Client: The target is a heavy-metal-associated domain-containing protein from Natrinema: MDEYTIEVPAMTCEGCEIVITGAVSVLSGVGKVDADAANGRVTIYGDPSAEPRVREAIEKAGYDVLE
The starting nanobody, numbered sequentially along its chain, is: DVQLVESGGGLVQPGGSLRLSCAASGRTDSIRWMGWFRQAPGKEREFIGAISGSSGSTYYALSEYGRFTISRDNSKNTLYLQMNSLRPEDTAVYYCAAFVYPPDDERRTYAYWGQGTLVTVSS

Computed backbone of the complex, before any changes:
């Protein structure tokens, strides 16, 4: 299982973690999700080819992602 | 091991209301949060909103879901989705999901899904 991390500095609370996890978990190629508001990071376990769609889903949910 | 059963779906006219239920059983004490999702024909499954298992606070993916309200009963084992002012574009299979911590990892979440309940909004 591959993993990658996306920095999401606006993710600061439990509600942010829940919304981001819900938005991302439905995408094909995404297995497990670790949304960590304490560090502003989302770790995705799954196919790395999904990363652009994951980034788009987080932004559509209202959270800027860093490069 | 969490089992989820959705109910309450059906045919409703535009402008109508419908209340969906999701009964959770099994190891419900492991649930971090429960949520509602939907999948319209030909589209990807999308997140609607959720309720936190610990705090009971509700969170919603989109402001348009102001027509939708998530709640739970006193036992915390039944999740509800109240849908008002329904539109034909709300036609979808509605899924309940429970996101849990696996026994050996408190940070990763894993989802258990119900079988879905069909909501059709049509005149």
């Amino acid at each position: 299982m591959d993993e990658y991390t996306i920095e999401v500095p606006a993710m600061t609370c439990e509600g942010c973690e829940i919304v981001i996890t819900g938005a991302v978990s439905v995408l094909s190629g995404v297995g497990k999700v670790d949304a960590d508001a304490a560090n502003g990071r989302v770790t995705i376990y799954g196919d790395p080819s999904a990363e652009p769609r994951v980034r788009e889903a987080i932004e559509k949910a209202g959270y800027d992602v860093l490069e | 091991d969490v089992q989820l059963v959705e109910s309450g779906g059906g045919l409703v006219q535009p402008g109508g209301s419908l209340r969906l239920s999701c009964a959770a059983s099994g190891r419900t004490d492991s649930i971090r949060w429960m949520g509602w999702f939907r999948q319209a024909p030909g589209k990807e499954r999308e997140f609607i909103g959720a309720i936190s298992g610990s705090s009971g606070s509700t969170y919603y993916a989109l402001s348009e879901y102001g027509r939708f309200t998530i709640s739970r009963d006193n036992s915390k084992n039944t999740l509800y989705l109240q849908m008002n002012s329904l539109r034909p574009e709300d036609t979808a299979v509605y899924y309940c999901a429970a996101f849990v911590y696996p026994p050996d990892d408190e940070r990763r979440t894993y989802a258990y899904w119900g079988q879905g309940t069909l909501v059709t909004v049509s005149s």

Consultant: All structures and outcomes here are computed predictions, with no experimental check behind them.

Client: Does methionine in place of the binder's Ala111 make a better or a worse binder?

Consultant: A better binder is predicted, and it becomes the reference, the best design so far. In CDR3, alanine has no stable contact, while the longer methionine just reaches the target's Thr21 and Ser25. That reach may outweigh contacts lost between binder Phe99 and target Ser25, and between binder Arg108 and target Tyr45.

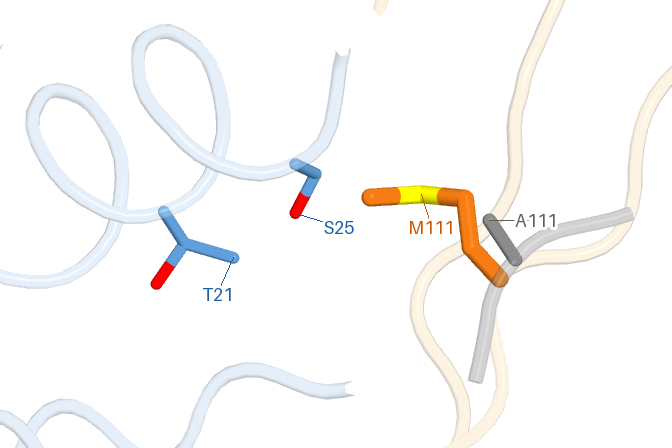
Methionine (orange) in place of Ala111 (gray), with target Thr21 and Ser25 (blue). Here and below, any dashes link polar atoms that lie close in one sampled model; the text follows the consensus of the predictions, so the two can differ.

Client: Is a candidate with aspartate in place of Pro102 and glutamate in place of Tyr110 likely to gain or lose affinity?

Consultant: It is expected to gain, and both changes carry forward. Neither old CDR3 residue holds a steady contact in the reference. Now Glu110 forms a salt bridge with the target's Lys32, and Asp102 grazes it. Negative charge plausibly suits that lysine, though this candidate cannot apportion the credit.

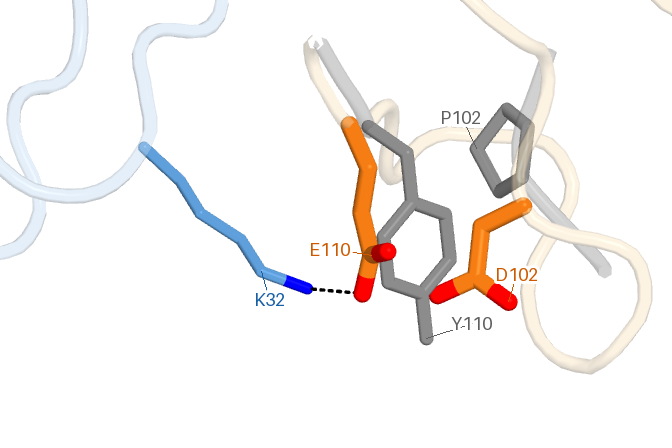
Aspartate in place of Pro102 and glutamate in place of Tyr110, with target Lys32.

Client: What does glycine in place of Ser30 do for target engagement?

Consultant: Predicted engagement is about the same, so the reference stays. This CDR1 position has no lasting target contact with either residue.

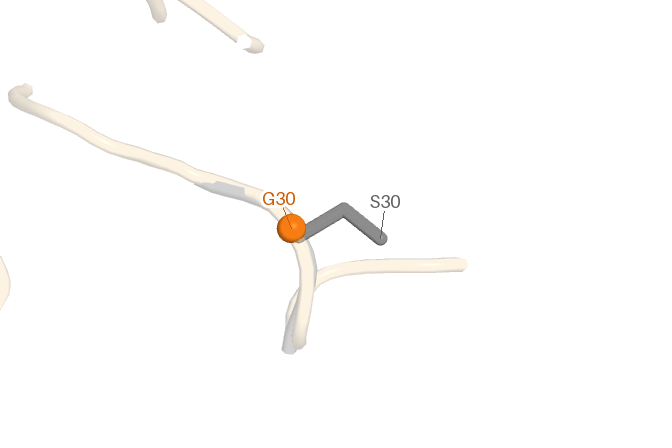
Glycine in place of Ser30, with no target residue near enough to draw.

Client: Would you anticipate weaker binding than the reference with proline in place of Ser52?

Consultant: Yes, far weaker binding is predicted. This CDR2 serine hydrogen-bonds to the target's Glu14, which proline only brushes. Proline has no hydroxyl to donate that bond, and its ring may also strain the loop.

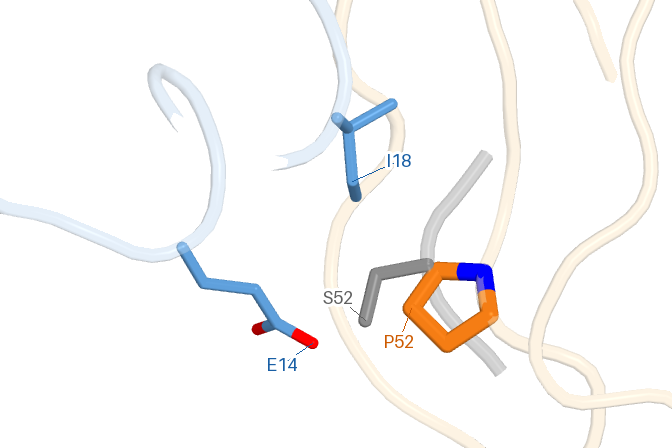
Proline in place of Ser52, with target Glu14 and Ile18.

Client: Is the binder better or worse with isoleucine in place of Trp33 and threonine in place of Tyr59?

Consultant: Far worse, by prediction. In CDR1, Trp33 covers the target's Ile18 and Thr21, while isoleucine reaches only Ile18. In CDR2, threonine keeps Tyr59's contacts with target Gly15 and Ile18 and adds Val19, but loses the hydrogen bond to Glu14. New contacts elsewhere do not compensate, and either change could be responsible.

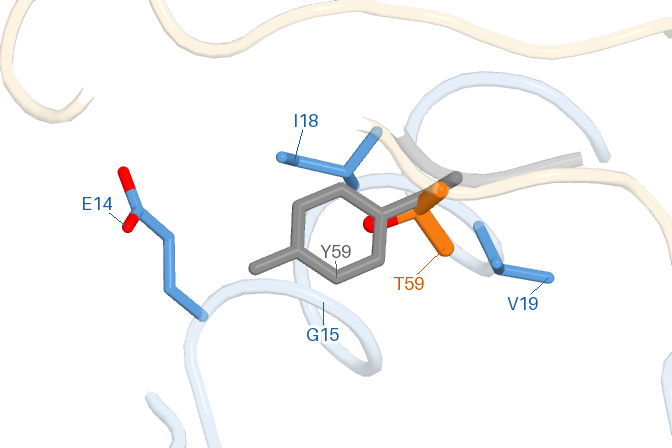
Threonine in place of Tyr59, with target Glu14, Gly15, Ile18 and Val19.

Client: Is affinity likely to rise or fall with arginine in place of Ser52 and glutamate in place of Arg108?

Consultant: It is expected to fall sharply. Arg52 trades the hydrogen bond to target Glu14 for a salt bridge, and binder Arg32 also pairs with that glutamate. In CDR3, Glu108 turns a like-charge encounter with target Lys32 into a salt bridge. These contacts look favorable and do not explain the loss.

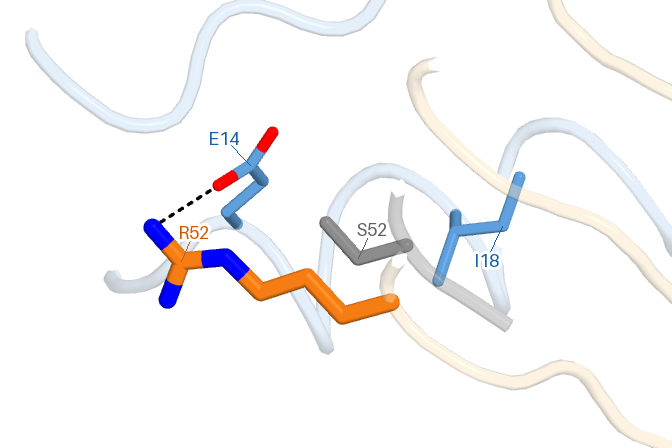
Arginine in place of Ser52, with target Glu14 and Ile18.

Client: What follows for engagement from arginine in place of Ser52 alone?

Consultant: Much weaker engagement is predicted, despite the salt bridge to target Glu14. This change could therefore account for the previous result, leaving Glu108 unjudged. Since proline also fares badly, I infer that the site favors a small hydrogen-bond donor.

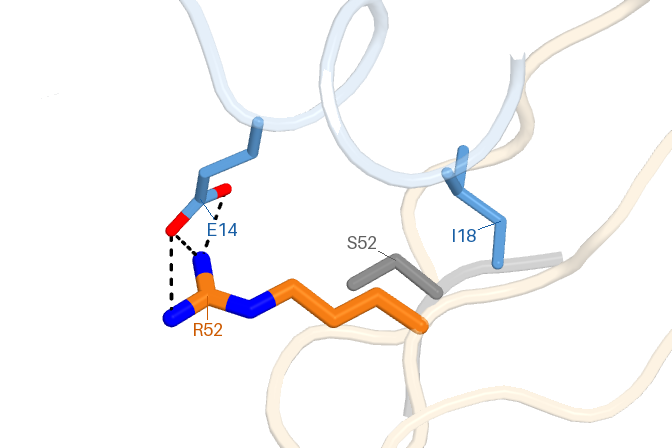
Arginine in place of Ser52 as a single change, with target Glu14 and Ile18.

Client: Should asparagine in place of Phe99 bind less well than the reference?

Consultant: No, better binding is predicted, and this becomes the reference. The CDR3 phenylalanine rests against target Thr21, which asparagine only skims. However, binder Trp33, Tyr59 and Asp102 gain close contact with target Gly22, Glu14 and Lys32, respectively. A small polar residue here may let the surrounding interface settle closer.

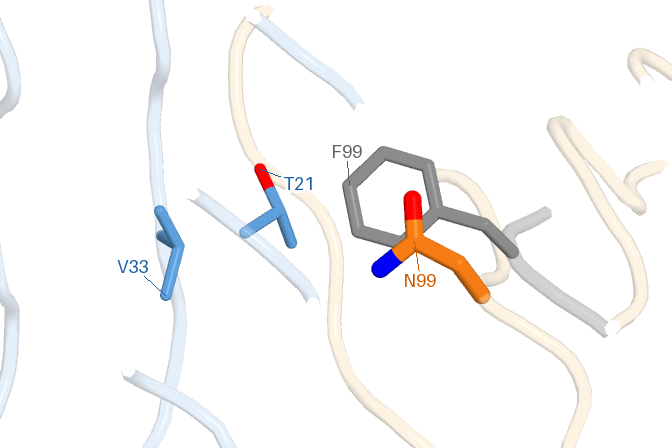
Asparagine in place of Phe99, with target Thr21 and Val33.

Client: Does alanine in place of Met111 make the binder better or worse?

Consultant: Worse, in the predictions. Methionine now lies against the target's Ser25, which alanine scarcely reaches, and a new contact between binder Trp113 and target Val26 does not make up for it. As with the first candidate, length appears useful here.

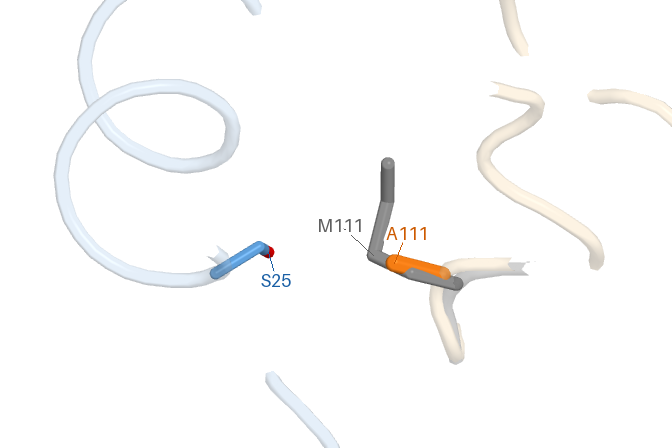
Alanine in place of Met111, with target Ser25.

Client: Is leucine in place of Asn99 likely to gain or lose affinity?

Consultant: It is expected to lose affinity. Leucine lacks even the light touch on target Thr21, and the contacts that binder Trp33, Tyr59 and Asp102 gain with asparagine disappear. Leucine is close to asparagine in size, so polarity or shape may matter.

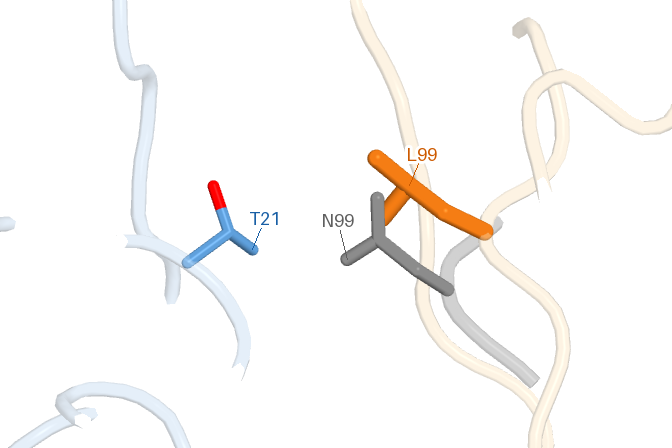
Leucine in place of Asn99, with target Thr21.

Client: How does engagement respond to phenylalanine in place of Tyr59 and serine in place of Asp102?

Consultant: It is predicted to be far weaker. Phenylalanine keeps the target's Gly15 and Ile18 but has no hydroxyl for Glu14. Serine gives up the salt bridge to target Lys32, although binder Glu110 forms one instead. The two losses cannot be separated here.

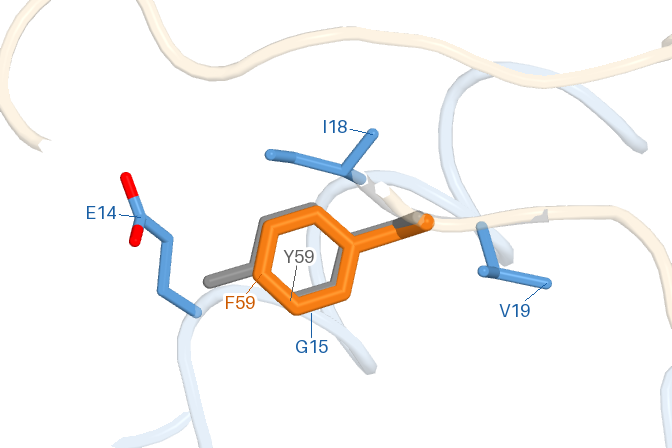
Phenylalanine in place of Tyr59, with target Glu14, Gly15, Ile18 and Val19.

Client: Would you expect isoleucine in place of Asn99 to weaken binding?

Consultant: Yes, weaker binding is expected. Like leucine, it loses target Thr21 and the same supporting contacts from binder Trp33, Tyr59 and Asp102. Phenylalanine, leucine and isoleucine all trail asparagine, suggesting that hydrophobic side chains suit this position less well.

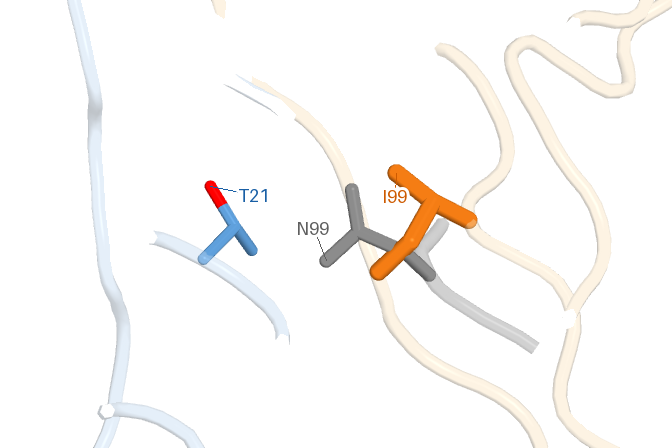
Isoleucine in place of Asn99, with target Thr21.

Client: Do tyrosine in place of the binder's Arg32 and alanine in place of Trp33 give a better or a worse binder?

Consultant: A worse one is predicted. In CDR1, arginine's salt bridge to target Glu17 becomes a hydrogen bond from tyrosine, which also leans on target Ile18. Alanine retains Ile18 but loses the target's Thr21 and Gly22. Lost charge pairing, lost ring surface or both may be the cost.

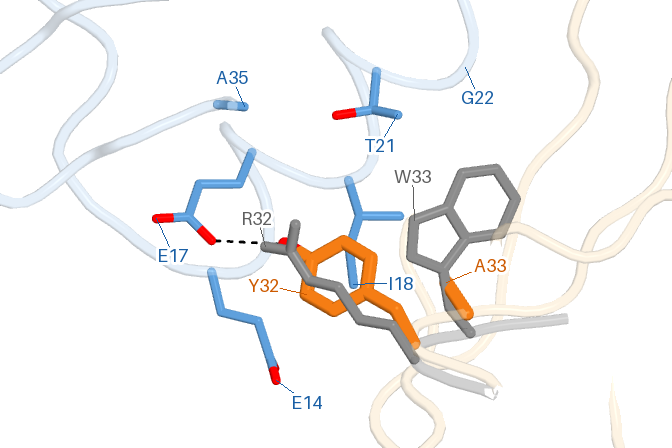
Tyrosine in place of Arg32 and alanine in place of Trp33, with target residues including Glu17, Ile18, Thr21 and Gly22.

Client: Is affinity likely to be gained or lost with glycine in place of Ala50 and alanine in place of Tyr59?

Consultant: A gain is predicted, and both CDR2 changes enter the reference. Position 50 grazes target Ile18 either way. Ala59 keeps the target's Gly15 and Ile18 but gives up Glu14. Meanwhile, binder Phe47 meets Ile18, and binder Arg32 hydrogen-bonds to the backbone of target Ala35. Trimming both side chains may allow a closer fit worth more than tyrosine's hydrogen bond.

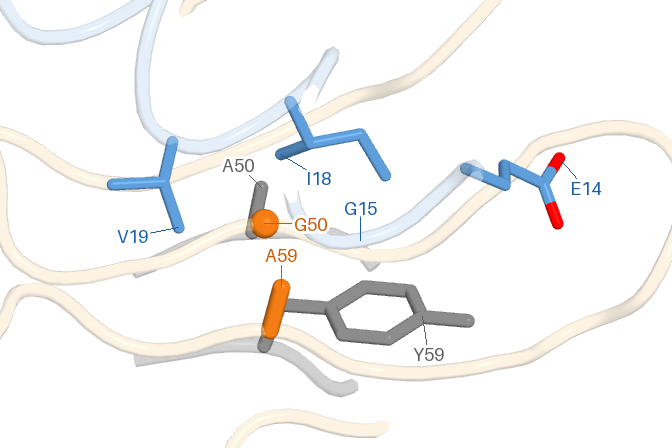
Glycine in place of Ala50 and alanine in place of Tyr59, with target Glu14, Gly15, Ile18 and Val19.

Client: What is the consequence for engagement of serine in place of Gly50 and alanine in place of Ser54?

Consultant: Much weaker engagement is predicted. Ser50 presses against target Ile18, while Ala54 loses a faint contact with target Glu14. Some contacts appear elsewhere, but binder Arg32, Trp33 and Phe37 lose target Ala35, Gly22 and Val26, respectively. Added bulk at position 50 may shift the fit, though neither change is isolated.

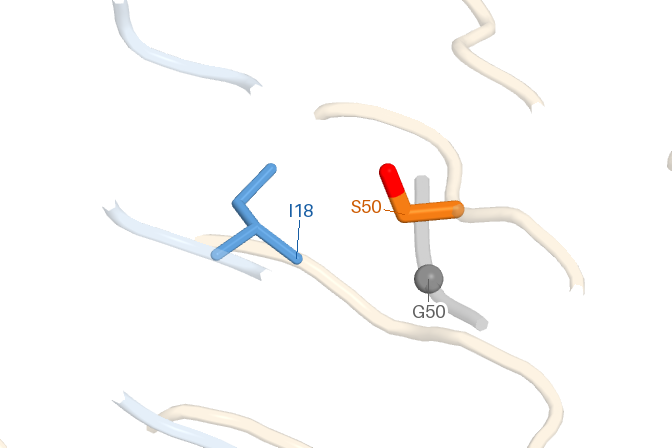
Serine in place of Gly50, with target Ile18.

Client: Would you anticipate poorer binding with proline in place of Asp102?

Consultant: Yes, far poorer binding is predicted. Proline cannot form aspartate's salt bridge and hardly reaches target Lys32. A new bridge between binder Arg107 and target Asp34 does not rescue it. This single change supports an important role for Asp102, probably through its charge, although proline's rigidity may contribute.

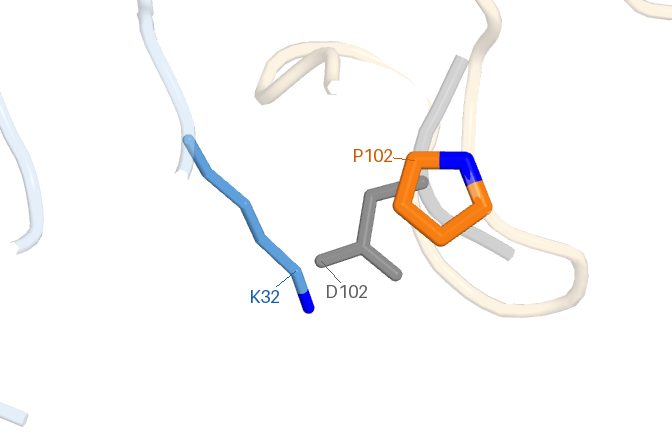
Proline in place of Asp102, with target Lys32.

Client: Does arginine in place of Ser54 turn this into a better or a worse binder?

Consultant: Neither; it is predicted to stay comparable, and serine remains. Serine only brushes target Glu14 and arginine finds no stable partner, so little seems to depend on this side chain.

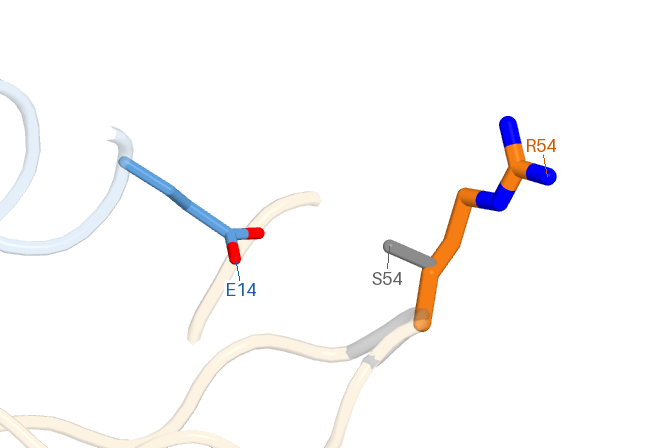
Arginine in place of Ser54, with target Glu14.

Client: Is a candidate with tyrosine in place of Ala59 and serine in place of Arg107 likely to gain or lose affinity?

Consultant: A large loss is expected. Tyrosine contacts target Gly15 and Ile18, as alanine does, without recovering its bond to Glu14. In CDR3, Ser107 keeps a light touch on target Asp34 but not Val33. Binder Arg32, Phe47 and Asp102 lose close contact with target Ala35, Ile18 and Lys32, respectively. Tyrosine's bulk may undo the closer fit, but Ser107 could share the blame.

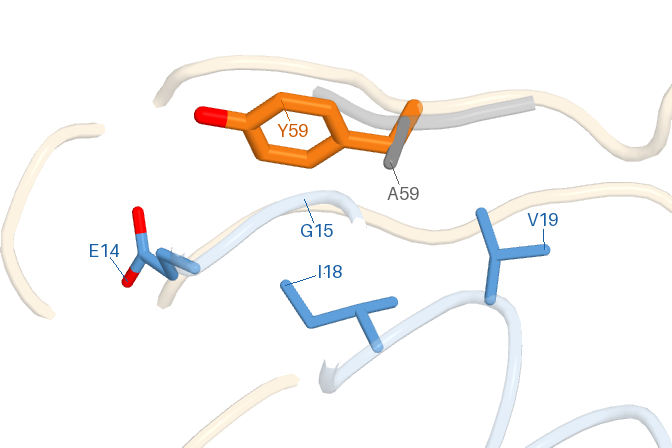
Tyrosine in place of Ala59, with target Glu14, Gly15, Ile18 and Val19.

Client: What do you predict for engagement with glycine in place of Glu110?

Consultant: Essentially no difference is predicted, so the reference stands. Glutamate lies against target Lys32 without a salt bridge, while glycine just skims it and Gly31. Binder Asp102 fits less snugly against that lysine, but binder Arg108's positive charge is no longer close to it, so the effects may cancel.

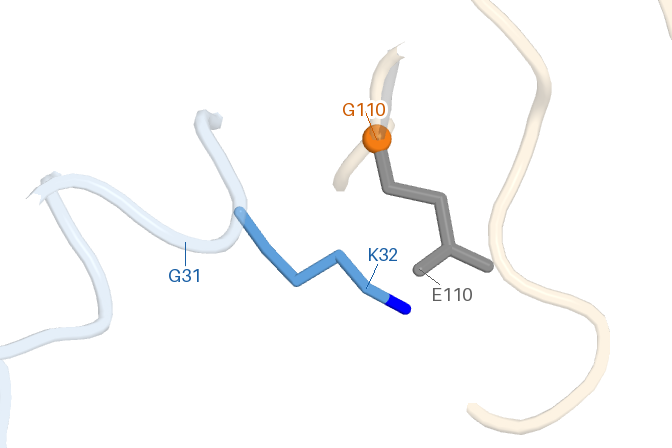
Glycine in place of Glu110, with target Gly31 and Lys32.

Client: Which design comes out best overall?

Consultant: The candidate that introduces Gly50 and Ala59, also carrying Asn99, Asp102, Glu110 and Met111. It is predicted to bind far better than the starting nanobody, with a confidently modelled interface: DVQLVESGGGLVQPGGSLRLSCAASGRTDSIRWMGWFRQAPGKEREFIGGISGSSGSTAYALSEYGRFTISRDNSKNTLYLQMNSLRPEDTAVYYCAANVYDPDDERRTEMYWGQGTLVTVSS

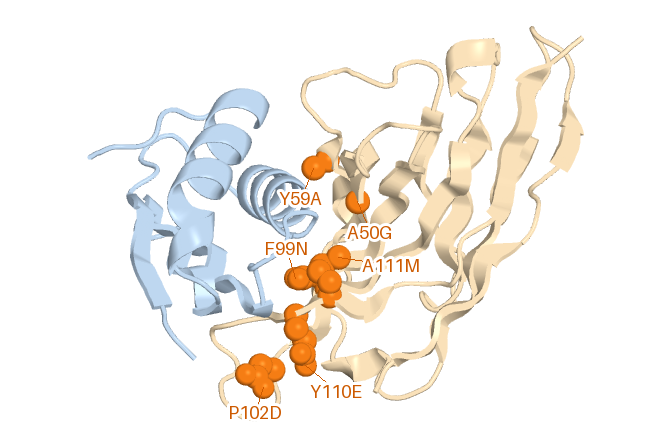
The final complex, with the target pale blue, the binder pale orange and the changed side chains as orange spheres.

Client: What does this target want from a binder?

Consultant: The predictions favor hydrophobic cover along the target's stretch from Ile18 to Val26. Binder Trp33 and framework Phe37 and Phe47 supply aromatic surface, and the long Met111 reaches target Ser25. Around that they favor polar partners: binder Ser52 and Ser55 for target Glu14, binder Arg32 for target Glu17, and binder Asp102 for target Lys32. Binder Thr109 adds backbone hydrogen bonding to target Val33. Single changes support Ser52, Asn99, Asp102 and Met111; the rest relies on modelled contacts or paired changes.

They also favor restraint, with small polar Asn99 and the compact pair Gly50 and Ala59, while binder positions 30, 54 and 110 tolerate the changes tried. They disfavor proline or arginine at 52, hydrophobic residues at 99, proline at 102, alanine at 111 and, less certainly, shrinking Trp33. An added salt bridge does not by itself mean better predicted binding, so judge each change by the fit of the whole interface.